# A nanobody against a two-component response regulator

The surface this nanobody covers is a largely hydrophobic helix face, flanked by an N-terminal strand and the C-terminal tail. It belongs to a two-component response regulator from Enterobacteriaceae, possibly a single domain of it.

Target: MSRHTLELDGEPIKLTRAEYEMLVAFVTNPGEILSRERLLRMLSARRVENPDLRTVDVLIRRLRHKLSADLLVTQHGEGYFLAADVC

Starting nanobody: QVQLVETGGGLVQTGGSLRLSCKASGRTFNIVIMGWFRQAPGKERDFVAKIIWNDGSTTYADSVKGRFTISRDNASNMVYLLMNNLKPEDTAVYYCAAMNLDDVLSRGRVKFQYWGQGTQVTVSS

Here is the predicted structure of the unmutated complex.
């Protein structure tokens, strides 16, 4: 089964199901700080297999590496948020 | 890269019903939200309804709650707007819109990037 593929500036970037669903969680909740616990619940609801809190941090790190270091911002003690303007 | 085509508009009397359809084609696998907007003559484009593609949750403008229903068919990439108990104030061009994850990430902006050409709904007295 092929992974989810994004196209950024004409270049394909392959994401695992978990990485894709985490991005979707941020894009559908713009302007919100999403706690690690809330992200875990959202991944579980989107049928990501057996995630835990350490999985959230690993996925954030992988997304930053694959996409941009500045994309997902850590709000220390509270969670993460998407660095994007809400129009 | 995403094309949206609306159908189902027309002329209807007050109290009547219409169902609008929107077919998405092209690079549709990264669509995350679809919605309906409307624009009456001389007015700004107004939000009507949206649906989050993955989980089906819906949001409505207050002016249409209880009368309009947005729904989707994932298999056909269709979004619908069932409009019941129509009023003259609902007269507008209705636009289907889509938000694509690729474009949100590349442009750093959460907004609808793709729009249909619109379908006219006219509600007579």
């Amino acid at each position: 089964m092929s992974r989810h593929t994004l196209e950024l500036d004409g270049e394909p970037i392959k994401l695992t199901r978990a990485e894709y669903e985490m991005l979707v969680a941020f894009v559908t909740n713009p302007g919100e700080i999403l706690s690690r616990e809330r992200l875990l619940r959202m991944l579980s609801a989107r049928r990501v297999e057996n995630p835990d809190l350490r999985t959230v941090d690993v996925l954030i790190r992988r997304l930053r590496h694959k996409l941009s270091a500045d994309l997902l911002v850590t709000q220390h003690g509270e969670g993460y948020f998407l660095a994007a303007d809400v129009c | 890269q995403v094309q949206l085509v609306e159908t189902g508009g027309g002329l209807v009397q007050t109290g009547g019903s219409l169902r609008l359809s929107c077919k998405a084609s092209g690079r549709t696998f990264n669509i995350v939200i679809m919605g309906w907007f409307r624009q009456a003559p001389g007015k700004e484009r107004d939000f009507v309804a949206k649906i989050i593609w993955n989980d089906g949750s819906t949001t409505y403008a207050d002016s249409v709650k209880g009368r309009f229903t947005i729904s989707r068919d994932n298999a056909s990439n269709m979004v619908y707007l069932l409009m019941n108990n129509l009023k003259p104030e609902d007269t507008a061009v209705y636009y289907c819109a889509a938000m694509n994850l690729d474009d949100v990430l590349s442009r750093g902006r959460v907004k609808f990037q793709y729009w249909g050409q619109g379908t006219q709904v006219t509600v007579s007295s």

All structures and binding outcomes here are computed, and none is measured. Numbering is sequential along each chain rather than following an antibody scheme. Mutations are always in the nanobody, and each variant is built on and compared with the current lead, initially the starting design.

## V32W

Q: V32 in CDR1 only grazes the target's V24 and V27. Does V32W reduce predicted affinity?

A: Yes, sharply, and no reliable binding pose emerges. Tryptophan may be too bulky so near the helix.

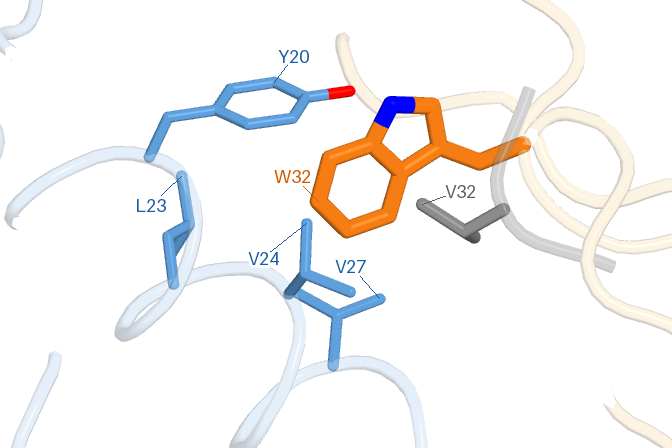
V32W near target V24 and V27, with the old side chain gray, the new one orange and target residues blue. In every panel, a dashed line is a polar contact in that particular model; the discussion ignores those that don't recur across predictions.

## L101F, V110Y and K111Y

Q: In CDR3, L101 rests against target L6, Y20, L23 and V27. V110 touches target P30 and forms backbone hydrogen bonds with D85 and C87, while K111 leans on C87. Would the L101F, V110Y, K111Y variant bind less well?

A: Yes, it is predicted to, and its pose is uncertain. Three new rings may crowd the interface, but none can be singled out.

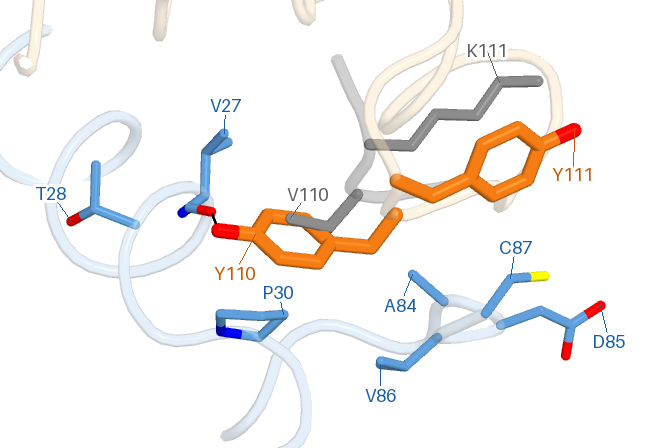
V110Y and K111Y near target P30, D85 and C87.

## R109I, V110F and K111E

Q: R109 and K111 both touch target C87, flanking V110 and its bonds to the tail. Are R109I, V110F and K111E together harmful or helpful?

A: Roughly neutral, by prediction. F110 keeps both backbone bonds and adds target V27 and V86. I109 still meets C87, but E111 hardly does. Gains and losses may cancel.

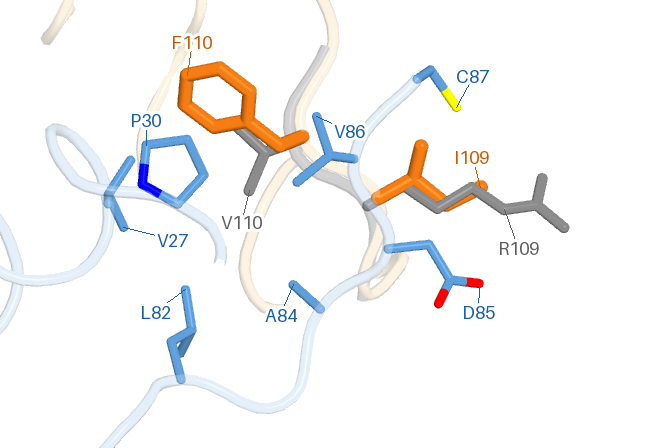
V110F and R109I near target V27, P30, V86 and C87.

## V110M

Q: V110 sits against target P30 and bonds to the tail. With V110M alone, would the nanobody lose grip?

A: Yes, the modelled grip loosens. M110 reaches target V27, L82 and V86 but loses the C87 backbone bond, and nanobody D102 loses its bond to target E7. The extra contact apparently fails to compensate.

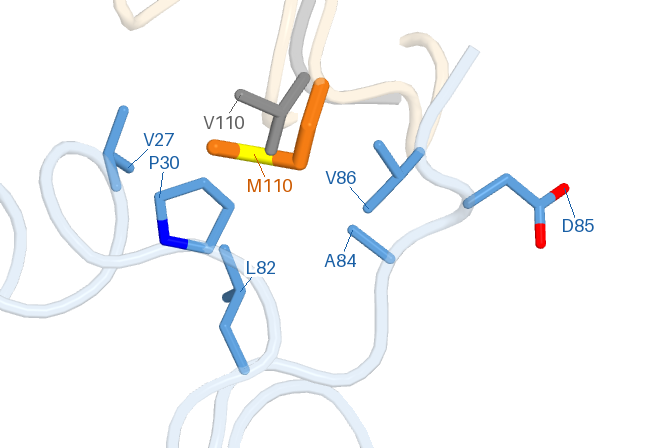
V110M near target V27, P30, L82 and V86.

## D55N, D102T and V110L

Q: D55 in CDR2 brushes target R46, D102 touches target L6 and bonds to E7's backbone, and V110 holds the tail. Do D55N, D102T and V110L reduce affinity?

A: Yes, predicted affinity falls, with no dependable pose. Disturbing both the strand and tail contacts may be responsible, though the effects cannot be separated.

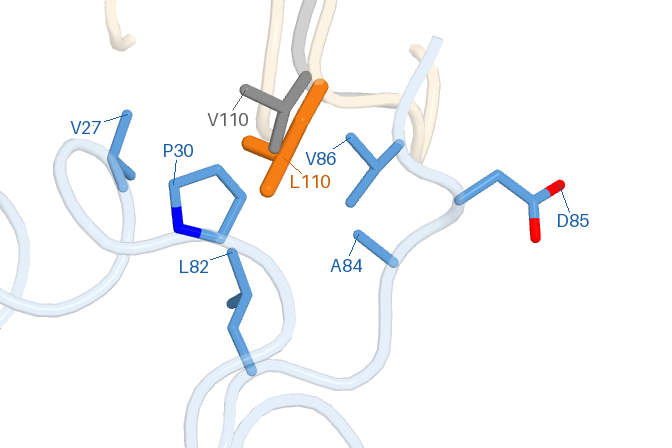
V110L near target P30, D85 and V86.

## R109V

Q: R109 lies against target C87. Would the R109V variant bind less well?

A: No, it is predicted to bind better and becomes the current lead. V109 touches both D85 and C87 of the target. Valine favors an extended backbone, which may steady the pairing with the tail.

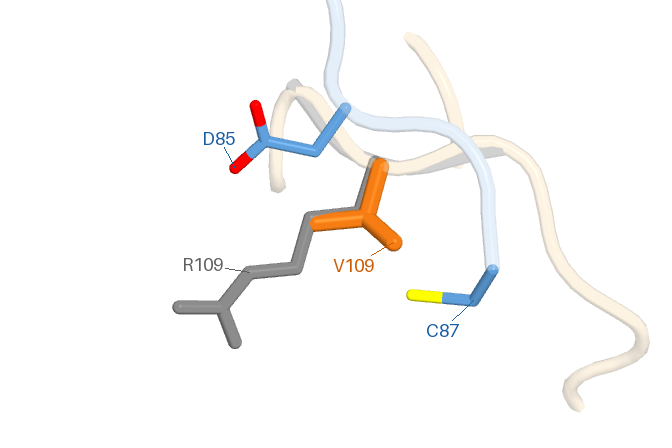
R109V beside target D85 and C87.

## I31Y, N54I and L101F

Q: I31 in CDR1 has no lasting target contact, N54 in CDR2 hydrogen-bonds to target E21, and L101 rests on the helix. Are I31Y, N54I and L101F harmful or helpful?

A: Very harmful in the prediction, which finds no trustworthy pose. Isoleucine cannot make the E21 bond, and the rings may be too large, but the cause is unresolved.

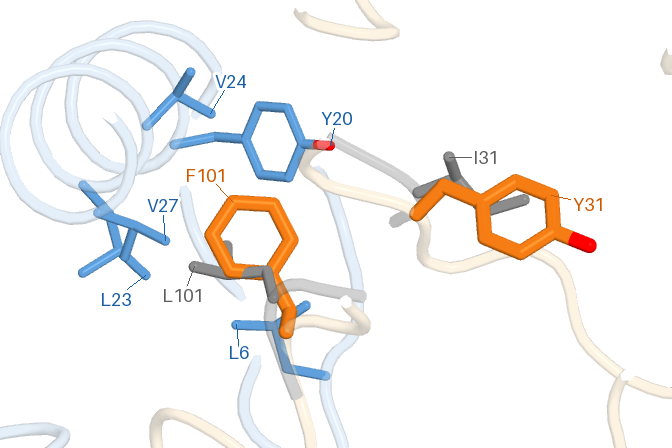
L101F and I31Y near target L6, Y20, L23 and V27.

## I52V, L101P and G108L

Q: I52 in CDR2 touches target T28, L101 meets the helix, and G108 forms a backbone bond with target D85. With I52V, L101P and G108L, would grip loosen?

A: Yes, the computed grip weakens greatly and the pose is uncertain. Adding proline or removing glycine restricts the backbone, so either could distort CDR3.

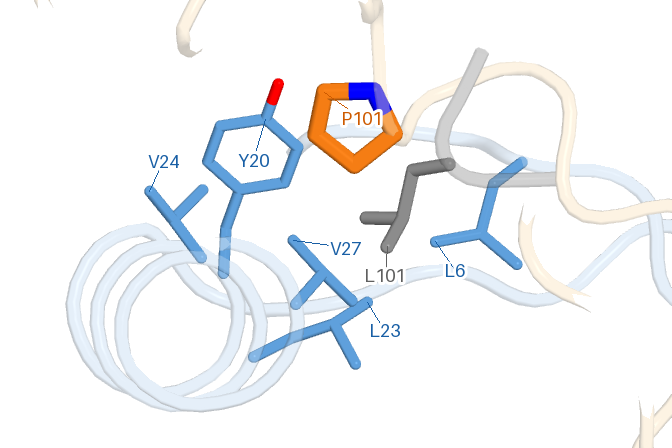
L101P near target L6, Y20, L23 and V27.

## I31N

Q: I31 makes no consistent contact with the target. Does I31N alone reduce affinity?

A: Yes, predicted affinity drops steeply. N31 bonds to target T5's backbone and touches L6, but nanobody F29, N30 and L101 lose contacts with target S2, Y20 and L23, respectively. Isoleucine may help keep its neighbors in position.

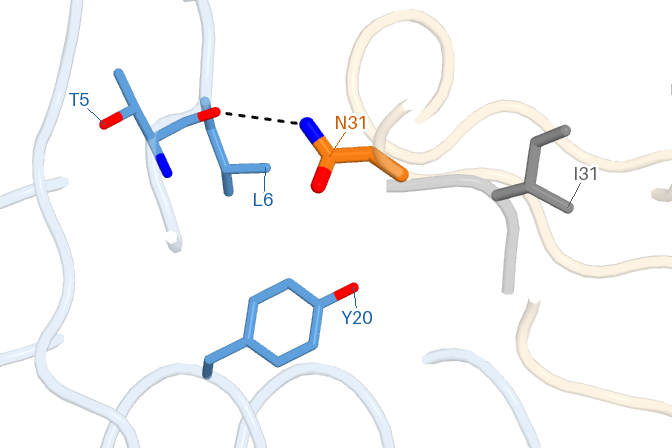
I31N near target T5, L6 and Y20.

## L101M

Q: L101 nestles among target L6, Y20, L23 and V27. Would the L101M variant bind less well?

A: No, modelled binding improves, making this the current lead. M101 keeps those partners and adds V24, probably because its flexible, unbranched chain follows the hydrophobic surface. Nanobody N30 gains a bond to target H4 and now bonds to Y20 through its backbone.

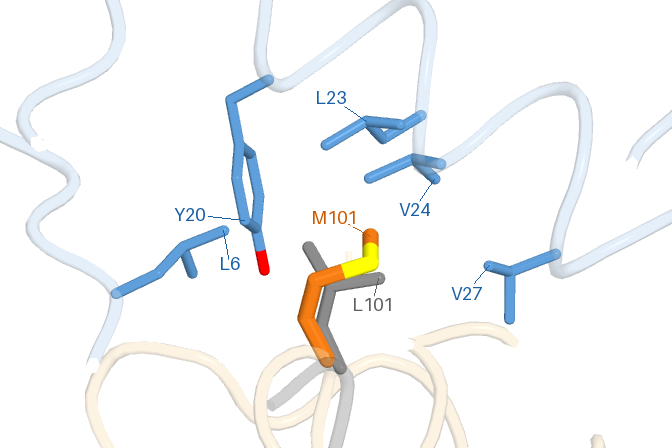
L101M among target L6, Y20, L23, V24 and V27.

## N54D

Q: N54 hydrogen-bonds to target E21. Is N54D harmful or helpful?

A: Neither, as predicted binding is about the same and the current lead stays. D54 puts a negative charge near E21, and nanobody N30 loses its bond to target H4. The contacts do not explain this tolerance.

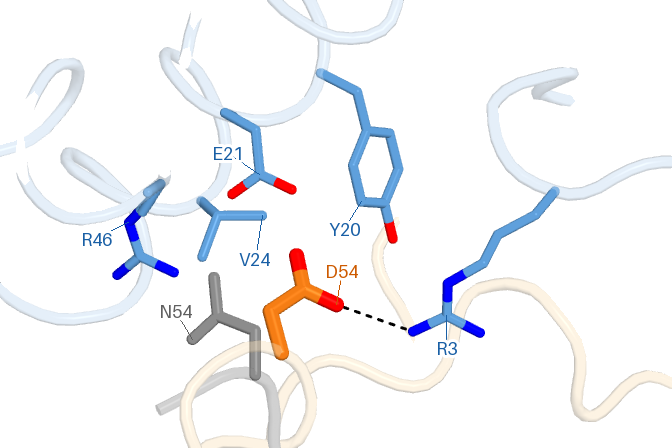
N54D near target E21 and R46.

## S106F

Q: S106 in CDR3 just skims target L8. With S106F, would the nanobody lose grip?

A: Yes, the predicted loss is large. F106 presses against target E7 and L8, while nanobody N30 loses its bonds to target H4 and Y20. The ring may nudge the nanobody out of position.

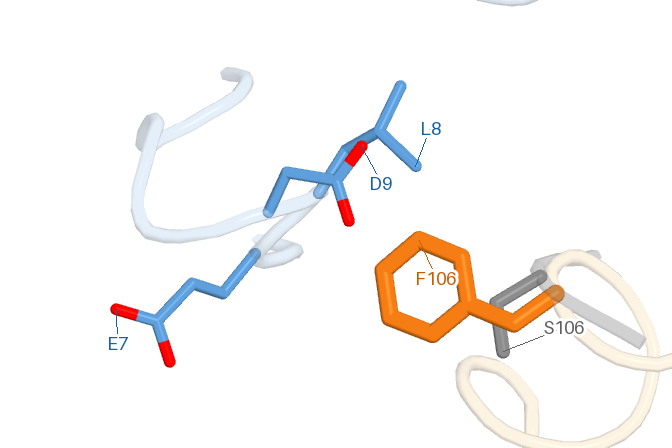
S106F near target E7, L8 and D9.

## S106D

Q: S106 lies lightly against target L8. Does S106D reduce affinity?

A: Yes, computed affinity decreases. D106 sits near target D9, where the like charges probably repel, and nanobody N30 loses its backbone bond to target Y20.

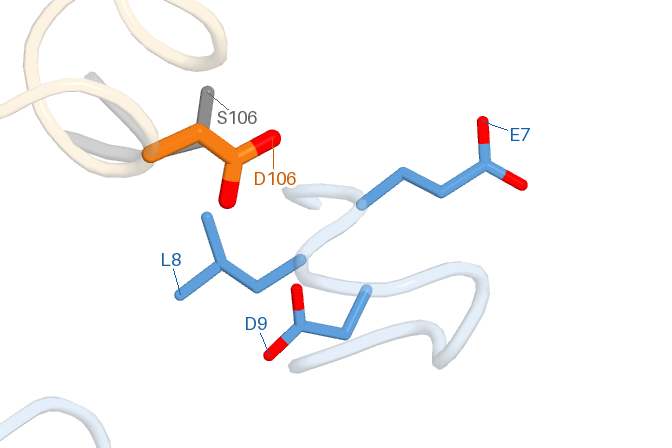
S106D near target E7, L8 and D9.

## D103E, S106N and K111M

Q: D103 in CDR3 has no stable target contact, S106 skims target L8, and K111 leans on target C87. Would the D103E, S106N, K111M variant bind less well?

A: No, it is expected to bind better, and all three carry into the current lead. N106 touches target L8 and bonds to the backbone of E7 and D9, whereas E103 makes no steady contact and M111 only grazes C87. A neutral amide plausibly suits this acidic edge, though its effect is not isolated.

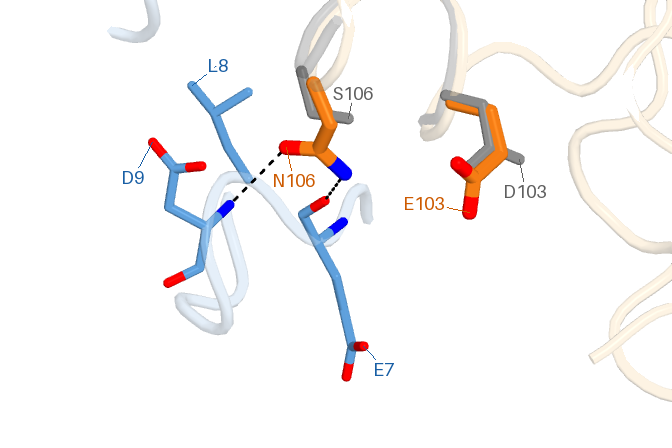
S106N and D103E near target E7, L8 and D9.

## N30L

Q: N30 in CDR1 bonds to target T5's backbone and touches L6 and Y20. Is N30L harmful or helpful?

A: Harmful, the prediction says. L30 keeps L6 and Y20 but cannot make the T5 bond, and nanobody D102 loses its bond to target E7. The amide likely helps align the nanobody along the strand.

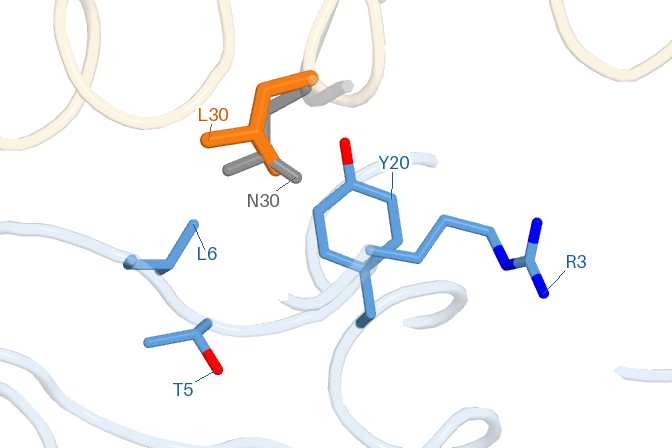
N30L near target T5, L6 and Y20.

## N106S, V110N and M111K

Q: N106 bonds to target E7 and D9, V110 holds P30 and the tail, and M111 grazes C87. With N106S, V110N and M111K, would grip loosen?

A: Yes, the modelled grip is far weaker. S106 loses both bonds, and K111 hardly meets the target. N110 bonds to target V27's backbone but gives up P30 and the C87 bond. Losses at both sites may contribute.

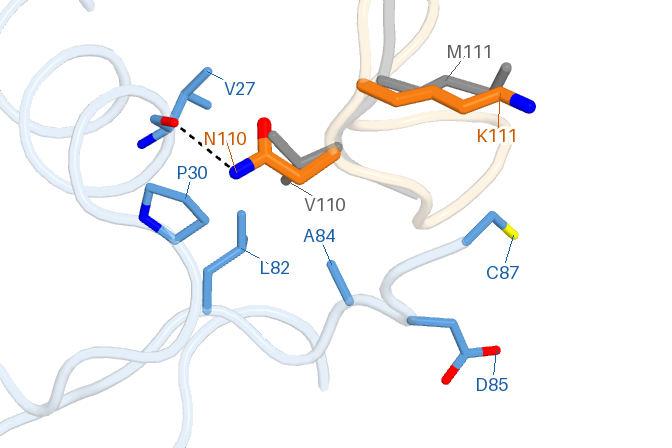
V110N and M111K near target V27, P30, D85 and C87.

## N30M

Q: N30 links to target T5's backbone beside L6 and Y20. Does N30M reduce affinity?

A: Yes, predicted affinity declines. M30 retains only target L6, and nanobody D102 again loses its E7 bond. As with leucine, hydrophobic contact seems a poor substitute for the amide.

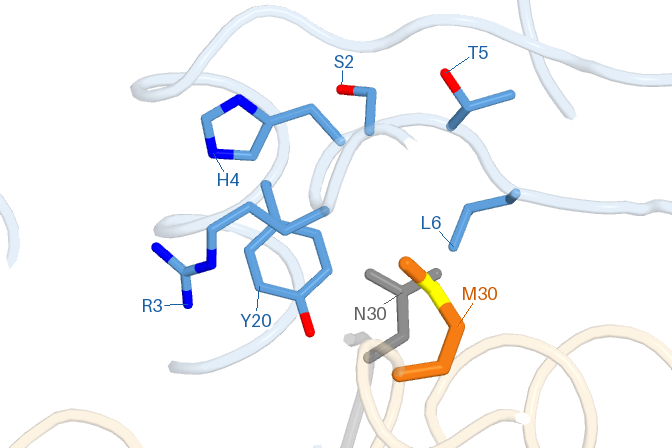
N30M near target T5, L6 and Y20.

## The final design

The best design carries L101M, D103E, S106N, R109V and K111M. It has a confidently modelled interface and is predicted to bind far better than the start.

Final nanobody: QVQLVETGGGLVQTGGSLRLSCKASGRTFNIVIMGWFRQAPGKERDFVAKIIWNDGSTTYADSVKGRFTISRDNASNMVYLLMNNLKPEDTAVYYCAAMNMDEVLNRGVVMFQYWGQGTQVTVSS

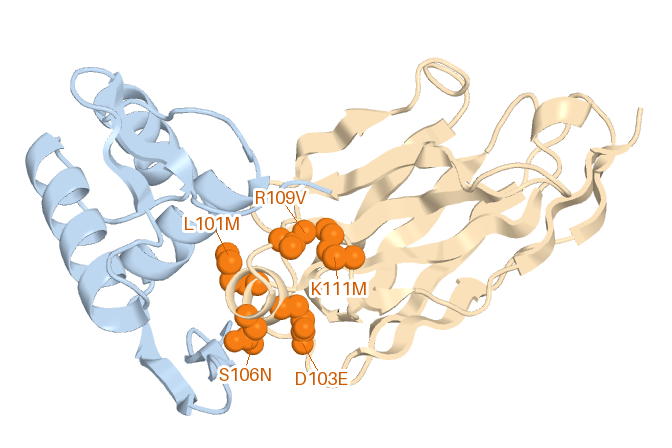
The final complex, with the target pale blue, the nanobody pale orange and the changed side chains as orange spheres.

## What this target wants

The predictions favor a flexible hydrophobic side chain, methionine, at nanobody position 101, covering target L6, Y20, L23, V24 and V27. Nanobody I33, I52, V104 and L105 extend this nonpolar contact.

Along the target's N-terminal strand, they favor neutral amides at nanobody positions 30 and 106 that bond to the backbone, alongside D102's bond and R27's salt bridge to target E7. At the tail, they favor valines at 109 and 110, with G108 and V110 keeping their backbone bonds to the target.

They disfavor tryptophan at nanobody position 32, asparagine at 31, hydrophobic replacements at 30, and a large ring or negative charge at 106. Added contacts tend not to pay when existing hydrogen bonds to the target's backbone are lost.